The target was a bacterial type IV restriction endonuclease Mrr domain-containing protein: MGEQARKIGEKLEGFGEKLFRGFGWNELGRDIEIKCERKSSHDKKTHGLDLLMNFDNPYLGRKQGIIIECKNRKMQSITLSEINHWVSELINSIECASSAIELDKIELGDCNLCTGLLLIHANDQFDKKKFYGYLKSINIKSRRSAINIFIAGNDMIDKWNSLLNKLQNDYNDGFKFIYPSIEGSNMKEGNFITINQLYSKYIFAQDYVQVDCTNDGKLYKMPKKRKILISFDEISINSFKYIWSMFKYYQLQDAAELVFIFYPQRKDDGSFIKNNFISTLSNIQHPIDEDIRQKIKIDYIDNRNLSPVDIGRI

The starting design was a 70-residue minibinder: DEVSGVVISLFYDDDDDANVVVIFIKEGNGWEPKIRKEKKGKIKKETKRIDQKKQFKLINNPKLLKKFVS

In silico complex, binder last:
């Protein structure tokens, strides 16, 4: 691996750290080298960890550690064979990380280190169809270890960067992610995104708006909850119906404002949302009433260019 | 119909003494699990498509995932 390829990889690591720190994750370390404890099966002396981060996972009841590997290559170098290799190497690193003495000097806490994230960035023209064609054909050896590997290409990285920029610019003070309950009615909230939410088409959140209130005369502003649904789903009548059904299912409509944030990708998506979202909700079996309709705000995430040479982004 | 995400889960199934790989492929609003259970070289075929909520349950709960692949 040449000096130029190493410097390119370090830029993606730095971007990844800033991105996930913006989403509330904690950086535990970068460019960590650990000894391989399984030399015969891993065929290595050491494993390099590009980025190690964690966050409190509300679904696990403990900290979730994530080993993040960053691959910044030309698209022609991103092949099925290389992806299989990178996934296998990340799994090998995770297997050795759980007992790595080199991590003792890092304040891990009670941290589950069973999760990897493979960031694959084409530094020229990203071919989304080819990339996902490779991912559908991933073939790796099974292991005895319990491990999850998440894989993200340019399209997901750009989506996450666009979301973070939107939230940092337009949503602040009191903004929290809402974590839908898997089994119960009570939903937890927090200042961090989960890895599961990053792979979801829908993200719930809330913040506060100041509302003028009168009590025994003219007094003061009172903070009222605003409920937020972020959708990365296709822009269609069916997705609008599903969005509203989910919003009701999680009982989010009892708020001062209801904000629906969309991620338009096609030229006509913005006008389609403007013309059809509220009208769809007014024409379903149990249509919204005027009180709810007046609470609805529509917002949009603009695409953000990750790099000057990345022309595969919207 | 377009693939938009991939998550790979590995675990050991002690009931079958088998190493298991599940590759979750996201298409549309659902996930299609491709299951490979290695029990003395045998390979088990993928199962039916599941929704997002179920996929999140499975990757966060190894006991549920074990039952799912059984």
């Amino acid at each position: 691996m040449g000096e130029q390829a190493r410097k390119i990889g370090e830029k993606l690591e730095g971007f990844g750290e800033k991105l996930f720190r913006g989403f509330g994750w904690n950086e535990l370390g970068r460019d960590i080298e650990i000894k391989c404890e399984r030399k015969s099966s891993h065929d290595k002396k050491t494993h390099g960890l590009d980025l190690l981060m964690n966050f409190d996972n509300p679904y696990l009841g403990r900290k979730q550690g994530i080993i993040i590997e960053c691959k910044n290559r030309k698209m022609q170098s991103i092949t099925l064979s290389e992806i299989n290799h990178w996934v296998s190497e990340l799994i090998n690193s995770i297997e050795c990380a759980s007992s790595a003495i080199e991590l003792d000097k890092i304040e891990l806490g009670d941290c589950n280190l069973c999760t990897g994230l493979l960031l694959i960035h084409a530094n020229d023209q990203f071919d989304k169809k080819k990339f996902y064609g490779y991912l559908k054909s991933i073939n790796i050896k099974s292991r005895r270890s319990a491990i999850n590997i998440f894989i993200a290409g340019n399209d997901m990285i750009d989506k996450w960067n666009s979301l973070l920029n939107k939230l940092q610019n337009d949503y602040n003070d009191g903004f929290k992610f809402i974590y839908p309950s898997i089994e119960g009615s009570n939903m937890k909230e927090g200042n961090f995104i989960t890895i599961n939410q990053l792979y979801s088409k829908y993200i719930f959140a809330q913040d506060y708006v100041q509302v003028d209130c009168t009590n025994d005369g003219k007094l003061y502003k009172m903070p009222k909850k605003r409920k937020i649904l972020i959708s990365f789903d296709e822009i269609s009548i069916n997705s609008f119906k599903y969005i509203w059904s989910m919003f009701k299912y999680y009982q989010l409509q009892d708020a001062a404002e209801l904000v629906f944030i969309f991620y338009p990708q096609r030229k006509d998506d913005g006008s389609f949302i403007k013309n059809n979202f509220i009208s769809t909700l007014s024409n379903i079996q149990h249509p919204i009433d005027e009180d709810i309709r007046q609470k609805i705000k529509i917002d949009y995430i603009d695409n953000r260019n990750l790099s000057p040479v990345d022309i595969g982004r919207i | 119909d377009e693939v938009s995400g991939v998550v790979i889960s590995l675990f050991y199934d002690d009931d079958d003494d088998a190493n298991v790989v599940v590759i979750f492929i996201k298409e549309g609003n659902g996930w299609e699990p491709k299951i490979r259970k290695e029990k003395k070289g045998k390979i088990k075929k993928e199962t039916k498509r599941i929704d997002q909520k179920k996929q999140f349950k499975l990757i966060n709960n190894p006991k549920l995932l074990k039952k799912f692949v059984s």

The binder's first strand paired with the target's strand at I147–I151 through backbone hydrogen bonds. Its side chains, and those of the next two strands, met the target's K136–R144 stretch, while its helix lay near target I182, N196 and Y199. All structures and binding effects here are predictions, not measurements, and may be mistaken.

## Trial 1: F11N/K26E

Binder F11 rested on target A146, while binder K26 lay against target K201 and hydrogen-bonded to the Y199 backbone. The double mutant was strongly disfavored by the calculation, and the baseline stayed. No reliable pose emerged, so neither mutation could be singled out.

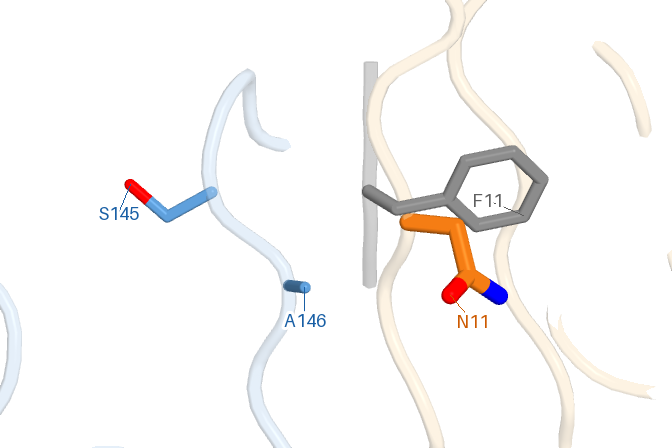
F11N near target S145 and A146, with the old side chain gray, the new one orange and target residues blue. Dashes in these pictures mark polar contacts in a single prediction; a bond that most other predictions lack is treated as absent in the text.

## Trial 2: K53Q

K53, in the binder's helix, only grazed target I182 and Y249. Glutamine was predicted to be harmless, but was not kept. It hydrogen-bonded to target Y250 without evident benefit, perhaps because such bonds largely replace bonds to water.

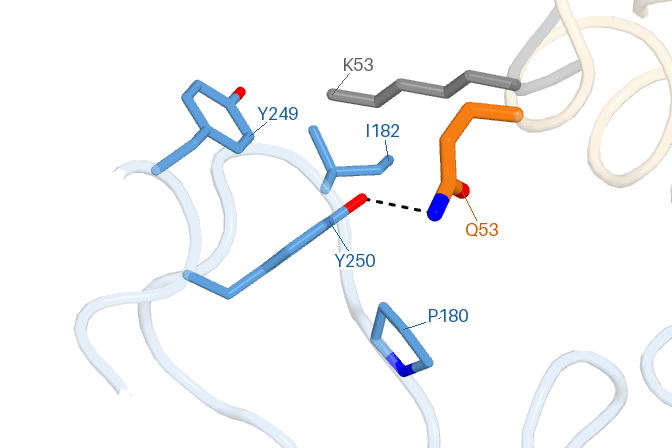
K53Q with target P180, I182, Y249 and Y250.

## Trial 3: K26Q/E38T

Binder K26 contacted target Y199 and K201, and E38, on the third strand, hydrogen-bonded to target S142. The modelled interface improved, and both mutations entered the baseline. T38 kept its bond, while Q26 stayed against K201 without the Y199 bond. Binder S4 gained a hydrogen bond to K201 as G28 lost one, and binder E27 lost its salt bridge to target K136. Removing a positive charge beside K201 may have helped, though neither mutation was tested alone.

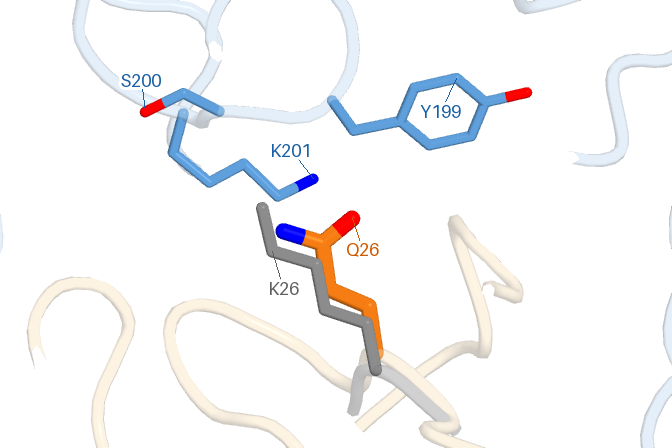
K26Q with target Y199, S200 and K201.

## Trial 4: L10Y

L10, on the binder's pairing strand, nestled against target I91, I140 and R143 and made backbone hydrogen bonds with I147. The tyrosine variant was predicted to bind more weakly and was dropped. Y10 kept these contacts and added target S142, but binder R36 lost its bond to the I140 backbone. The larger, more polar ring probably fitted this hydrophobic patch less well.

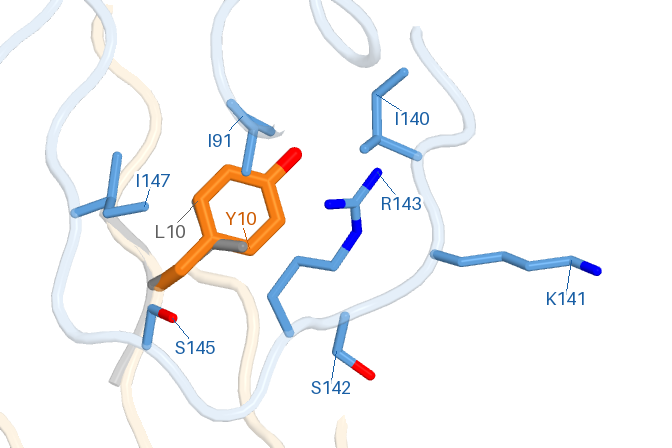
L10Y among target I91, I140–R143, S145 and I147.

## Trial 5: L10V/I23A

Binder L10 covered target I91 and I140, and I23, on the second strand, leaned on target I138. The modelled interface deteriorated sharply, and the pair was discarded. The variant had no dependable pose. Shortening two hydrophobic side chains together plausibly left the target's isoleucines poorly covered.

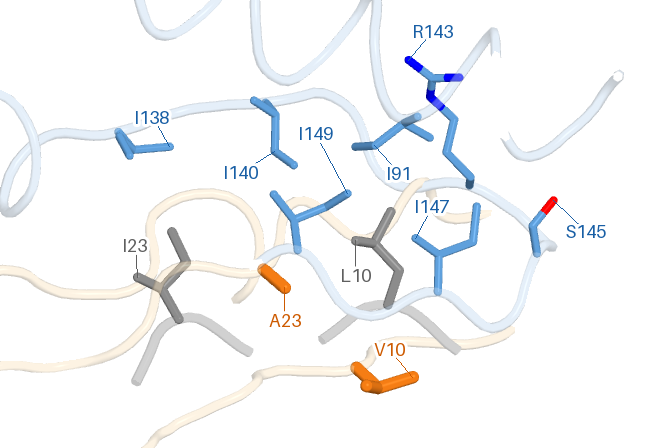
L10V/I23A laid onto the earlier design's pose, with target I91, I138, I140, R143, I147 and I149.

## Trial 6: V7L/K53M

V7, on the pairing strand, touched target F150 and Y199, while binder K53 brushed target Y249 and Y250. The calculation disfavored the pair, leaving the baseline in place. L7 met target N148 and F150 but left Y199, M53 reached target I182, and binder I59 lost F150. Leucine may have crowded a space suited to valine, although methionine's share was unknown.

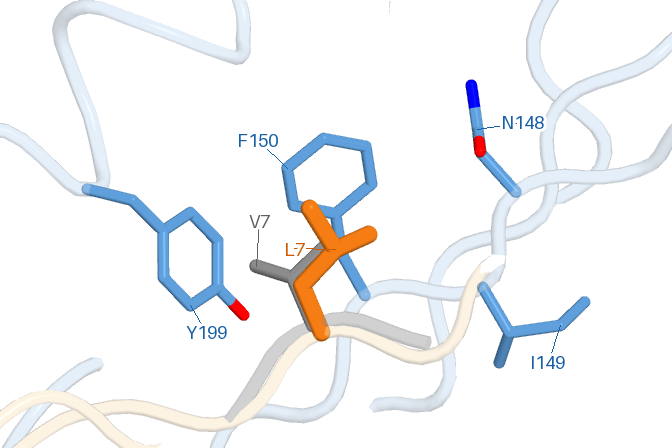
V7L with target N148, I149, F150 and Y199.

## Trial 7: V7M/N60Y

Binder V7 sat against target F150 and Y199, and N60, in the helix, hydrogen-bonded to target N196. This variant was predicted to bind far more weakly and was set aside. M7 retained only F150. Y60 spread over target Y59, P180, Q197 and S200 and bonded to the Y202 backbone, while binder V3, S4 and Y12 lost contacts. The bulkier side chains may have shifted the binder, making those new contacts costly.

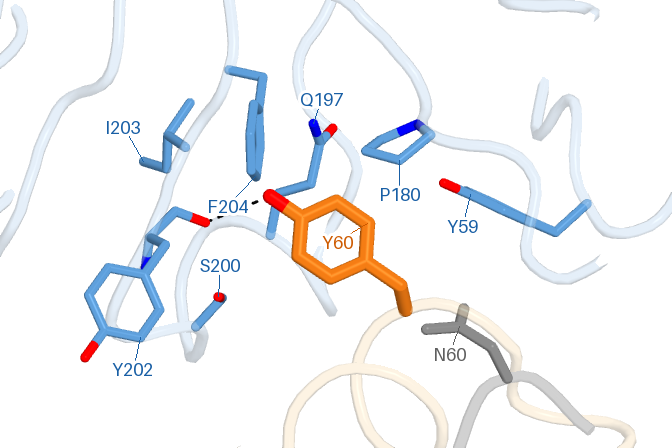
N60Y, with the old binder laid onto the new pose, near target Y59, P180, Q197, S200 and Y202–F204.

## Trial 8: F11Y/R36L

In the baseline, binder F11 only skimmed target R143–A146, whereas R36, on the third strand, hydrogen-bonded to target N139 and the I140 backbone. Predicted binding was essentially unchanged, and neither mutation was adopted. Y11 remained peripheral and L36 made only glancing contact, suggesting that the arginine's bonds were dispensable. A new salt bridge from binder E2 to target K128 might also have compensated.

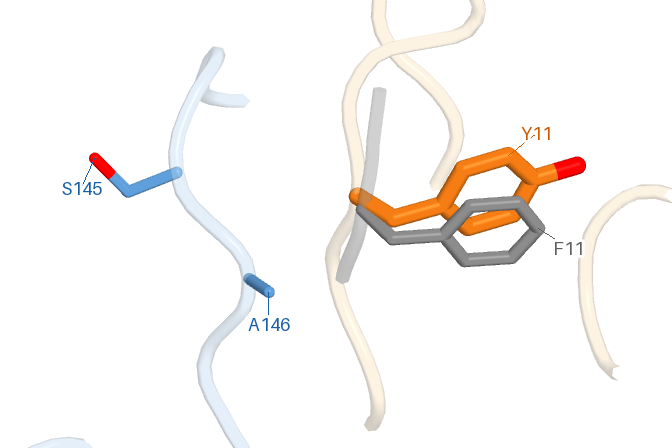
F11Y beside target S145 and A146.

## Trial 9: V3S/R36K

V3, in the binder's opening loop, lay on target Y132 and K136, and binder R36 bonded to target N139 and I140. The mutations were predicted to be harmful together and were not retained. K36 preserved both bonds, while S3 still touched Y132 and now hydrogen-bonded to K136. Since position 36 had tolerated leucine, losing valine's nonpolar surface seemed the likelier cause.

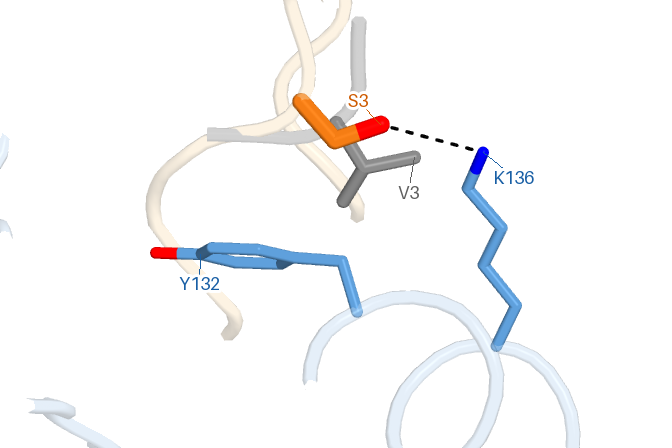
V3S with target Y132 and K136.

## Trial 10: L10I/N29S

Binder L10 contacted target I91, I140 and R143, while the binder's loop residue N29 hardly reached target K201 and D233. The modelled interface deteriorated, so the baseline stood. I10 kept the backbone pairing but traded side-chain contact with I140 for I147, and S29 stayed marginal. Isoleucine branches closer to the backbone, which may have spoiled the fit, though the pairing of mutations left this uncertain.

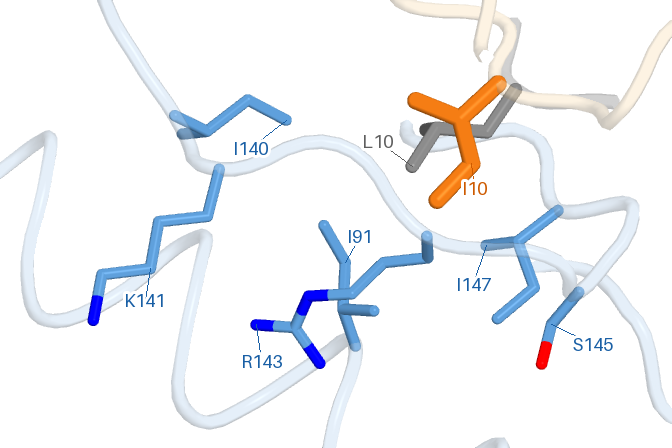
L10I among target I91, I140, K141, R143, S145 and I147.

## Trial 11: Q52E

Q52, early in the binder's helix, rested against target S200. Glutamate was favored by the calculation and joined the baseline. It kept that contact and added hydrogen bonds to S200 and the target's K201 backbone, and the salt bridge from binder E2 to target K128 appeared again. A carboxylate is a strong hydrogen-bond acceptor and probably suited these donors beside a lysine.

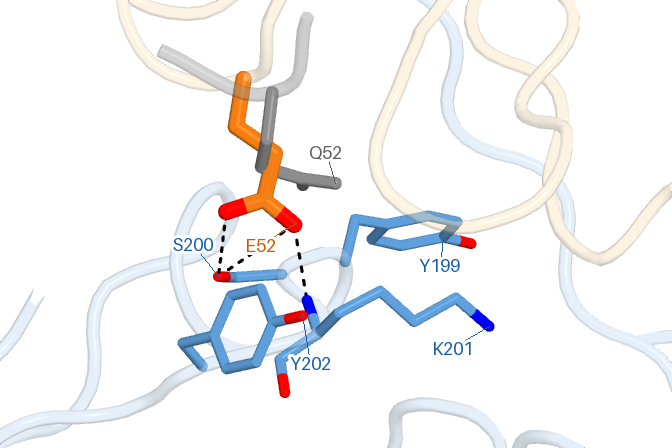
Q52E with target Y199, S200, K201 and Y202.

## Trial 12: K53Q

Binder K53 now hydrogen-bonded to target Y249. Glutamine left the modelled interface about as good, and lysine stayed. Q53 bonded to target Y250 instead, apparently an even exchange between tyrosines, and binder E2 lost its salt bridge.

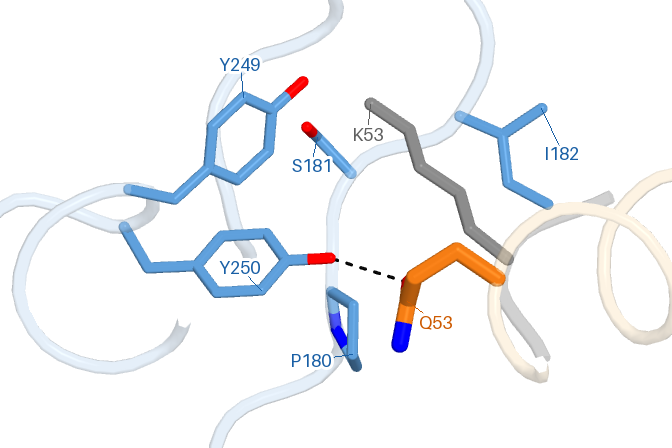
K53Q with target P180, S181, I182, Y249 and Y250.

## Trial 13: T38E/Q55W

Binder T38 by now had little contact with target S142, and Q55, in the helix, had no consistent target partner. The variant was predicted to bind more tightly and became the baseline. The restored E38 hydrogen-bonded to S142, and W55 lay across target N196, Y199 and S200. Binder D51 and E52 gained bonds to target Y242, though E52 lost its K201 backbone bond. The broad indole ring plausibly covered unused surface, but its effect was not separated from that of E38.

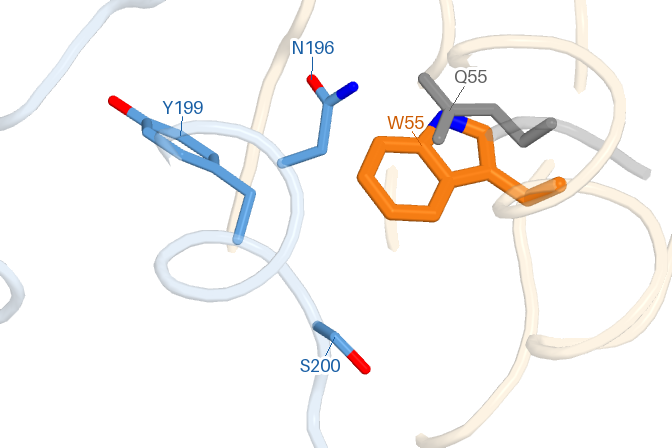
Q55W with target N196, Y199 and S200.

## Trial 14: N29S/K53Q

Binder N29 now touched target Y202 and Y242 and hydrogen-bonded to D233, while binder K53 lay against target M246 and Y249. The calculation was indifferent to the pair, which was not carried forward. S29 bonded to target D233 and E234. Q53 kept M246 and bonded to Y250 and, through its backbone, Y242. The extra polar bonds may merely have offset lost contact with aromatic rings.

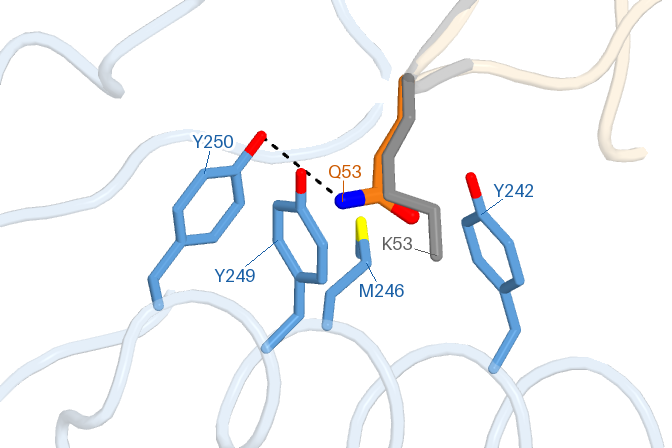
K53Q with target Y242, M246, Y249 and Y250.

## Trial 15: N29S

Binder N29, contacting target Y202, D233 and Y242, was mutated alone. Serine was predicted to be harmless, and the baseline was unchanged. S29 scarcely reached D233, while binder E52 regained its bond to the target's K201 backbone. Asparagine's contacts thus seemed to matter little, which also pointed toward L10I as the liability in trial 10.

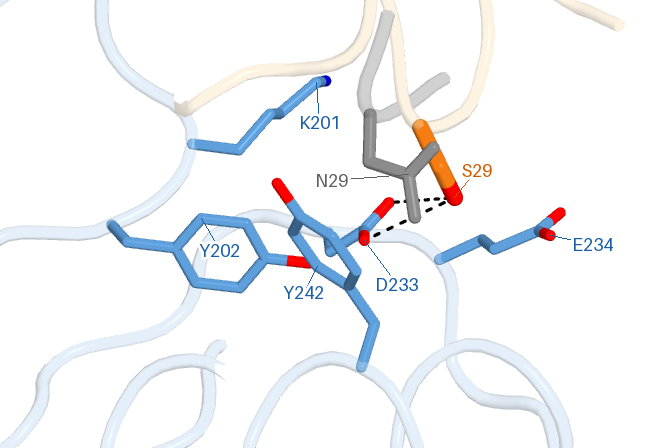
N29S with target K201, Y202, D233, E234 and Y242.

## What the target wants

The best design came from trial 13 and carried K26Q/Q52E/Q55W, with position 38 back at glutamate. It was predicted to bind far more tightly than the start, with a confidently modelled interface.

Its sequence was: DEVSGVVISLFYDDDDDANVVVIFIQEGNGWEPKIRKEKKGKIKKETKRIDEKKWFKLINNPKLLKKFVS

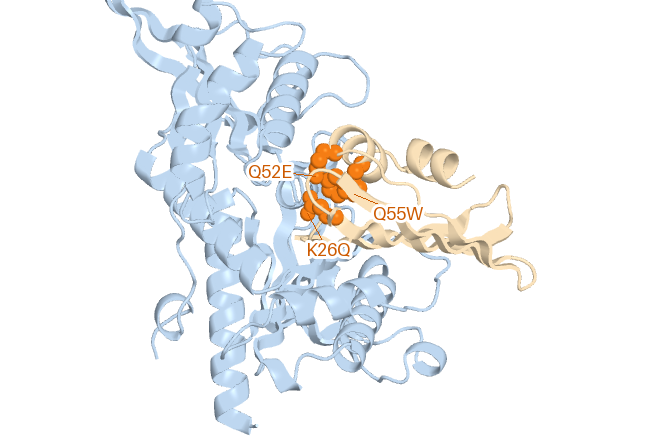
The final complex, with the target pale blue, the binder pale orange and side chains differing from the start as orange spheres.

The predictions favor a binder strand paired with target I147–I151 and surrounded by closely fitting hydrophobic side chains. Leucine at binder position 10, against target I91 and I140, had the clearest support. Evidence from double mutants also favored keeping V3 on target Y132, V7 on F150 and Y199, and I23 on I138.

Around target N196–Y202, the predictions favor an acidic acceptor at binder position 52 and, less certainly, neutral glutamine at 26, a broad aromatic at 55 and a small polar residue at 60. Binder positions 29, 36 and 53 tolerated some substitutions, and extra hydrogen bonds at 29 and 53 brought no predicted gain. The changes to avoid are reshaping L10, trimming the hydrophobic contacts, and probably adding bulk at 7 or 60.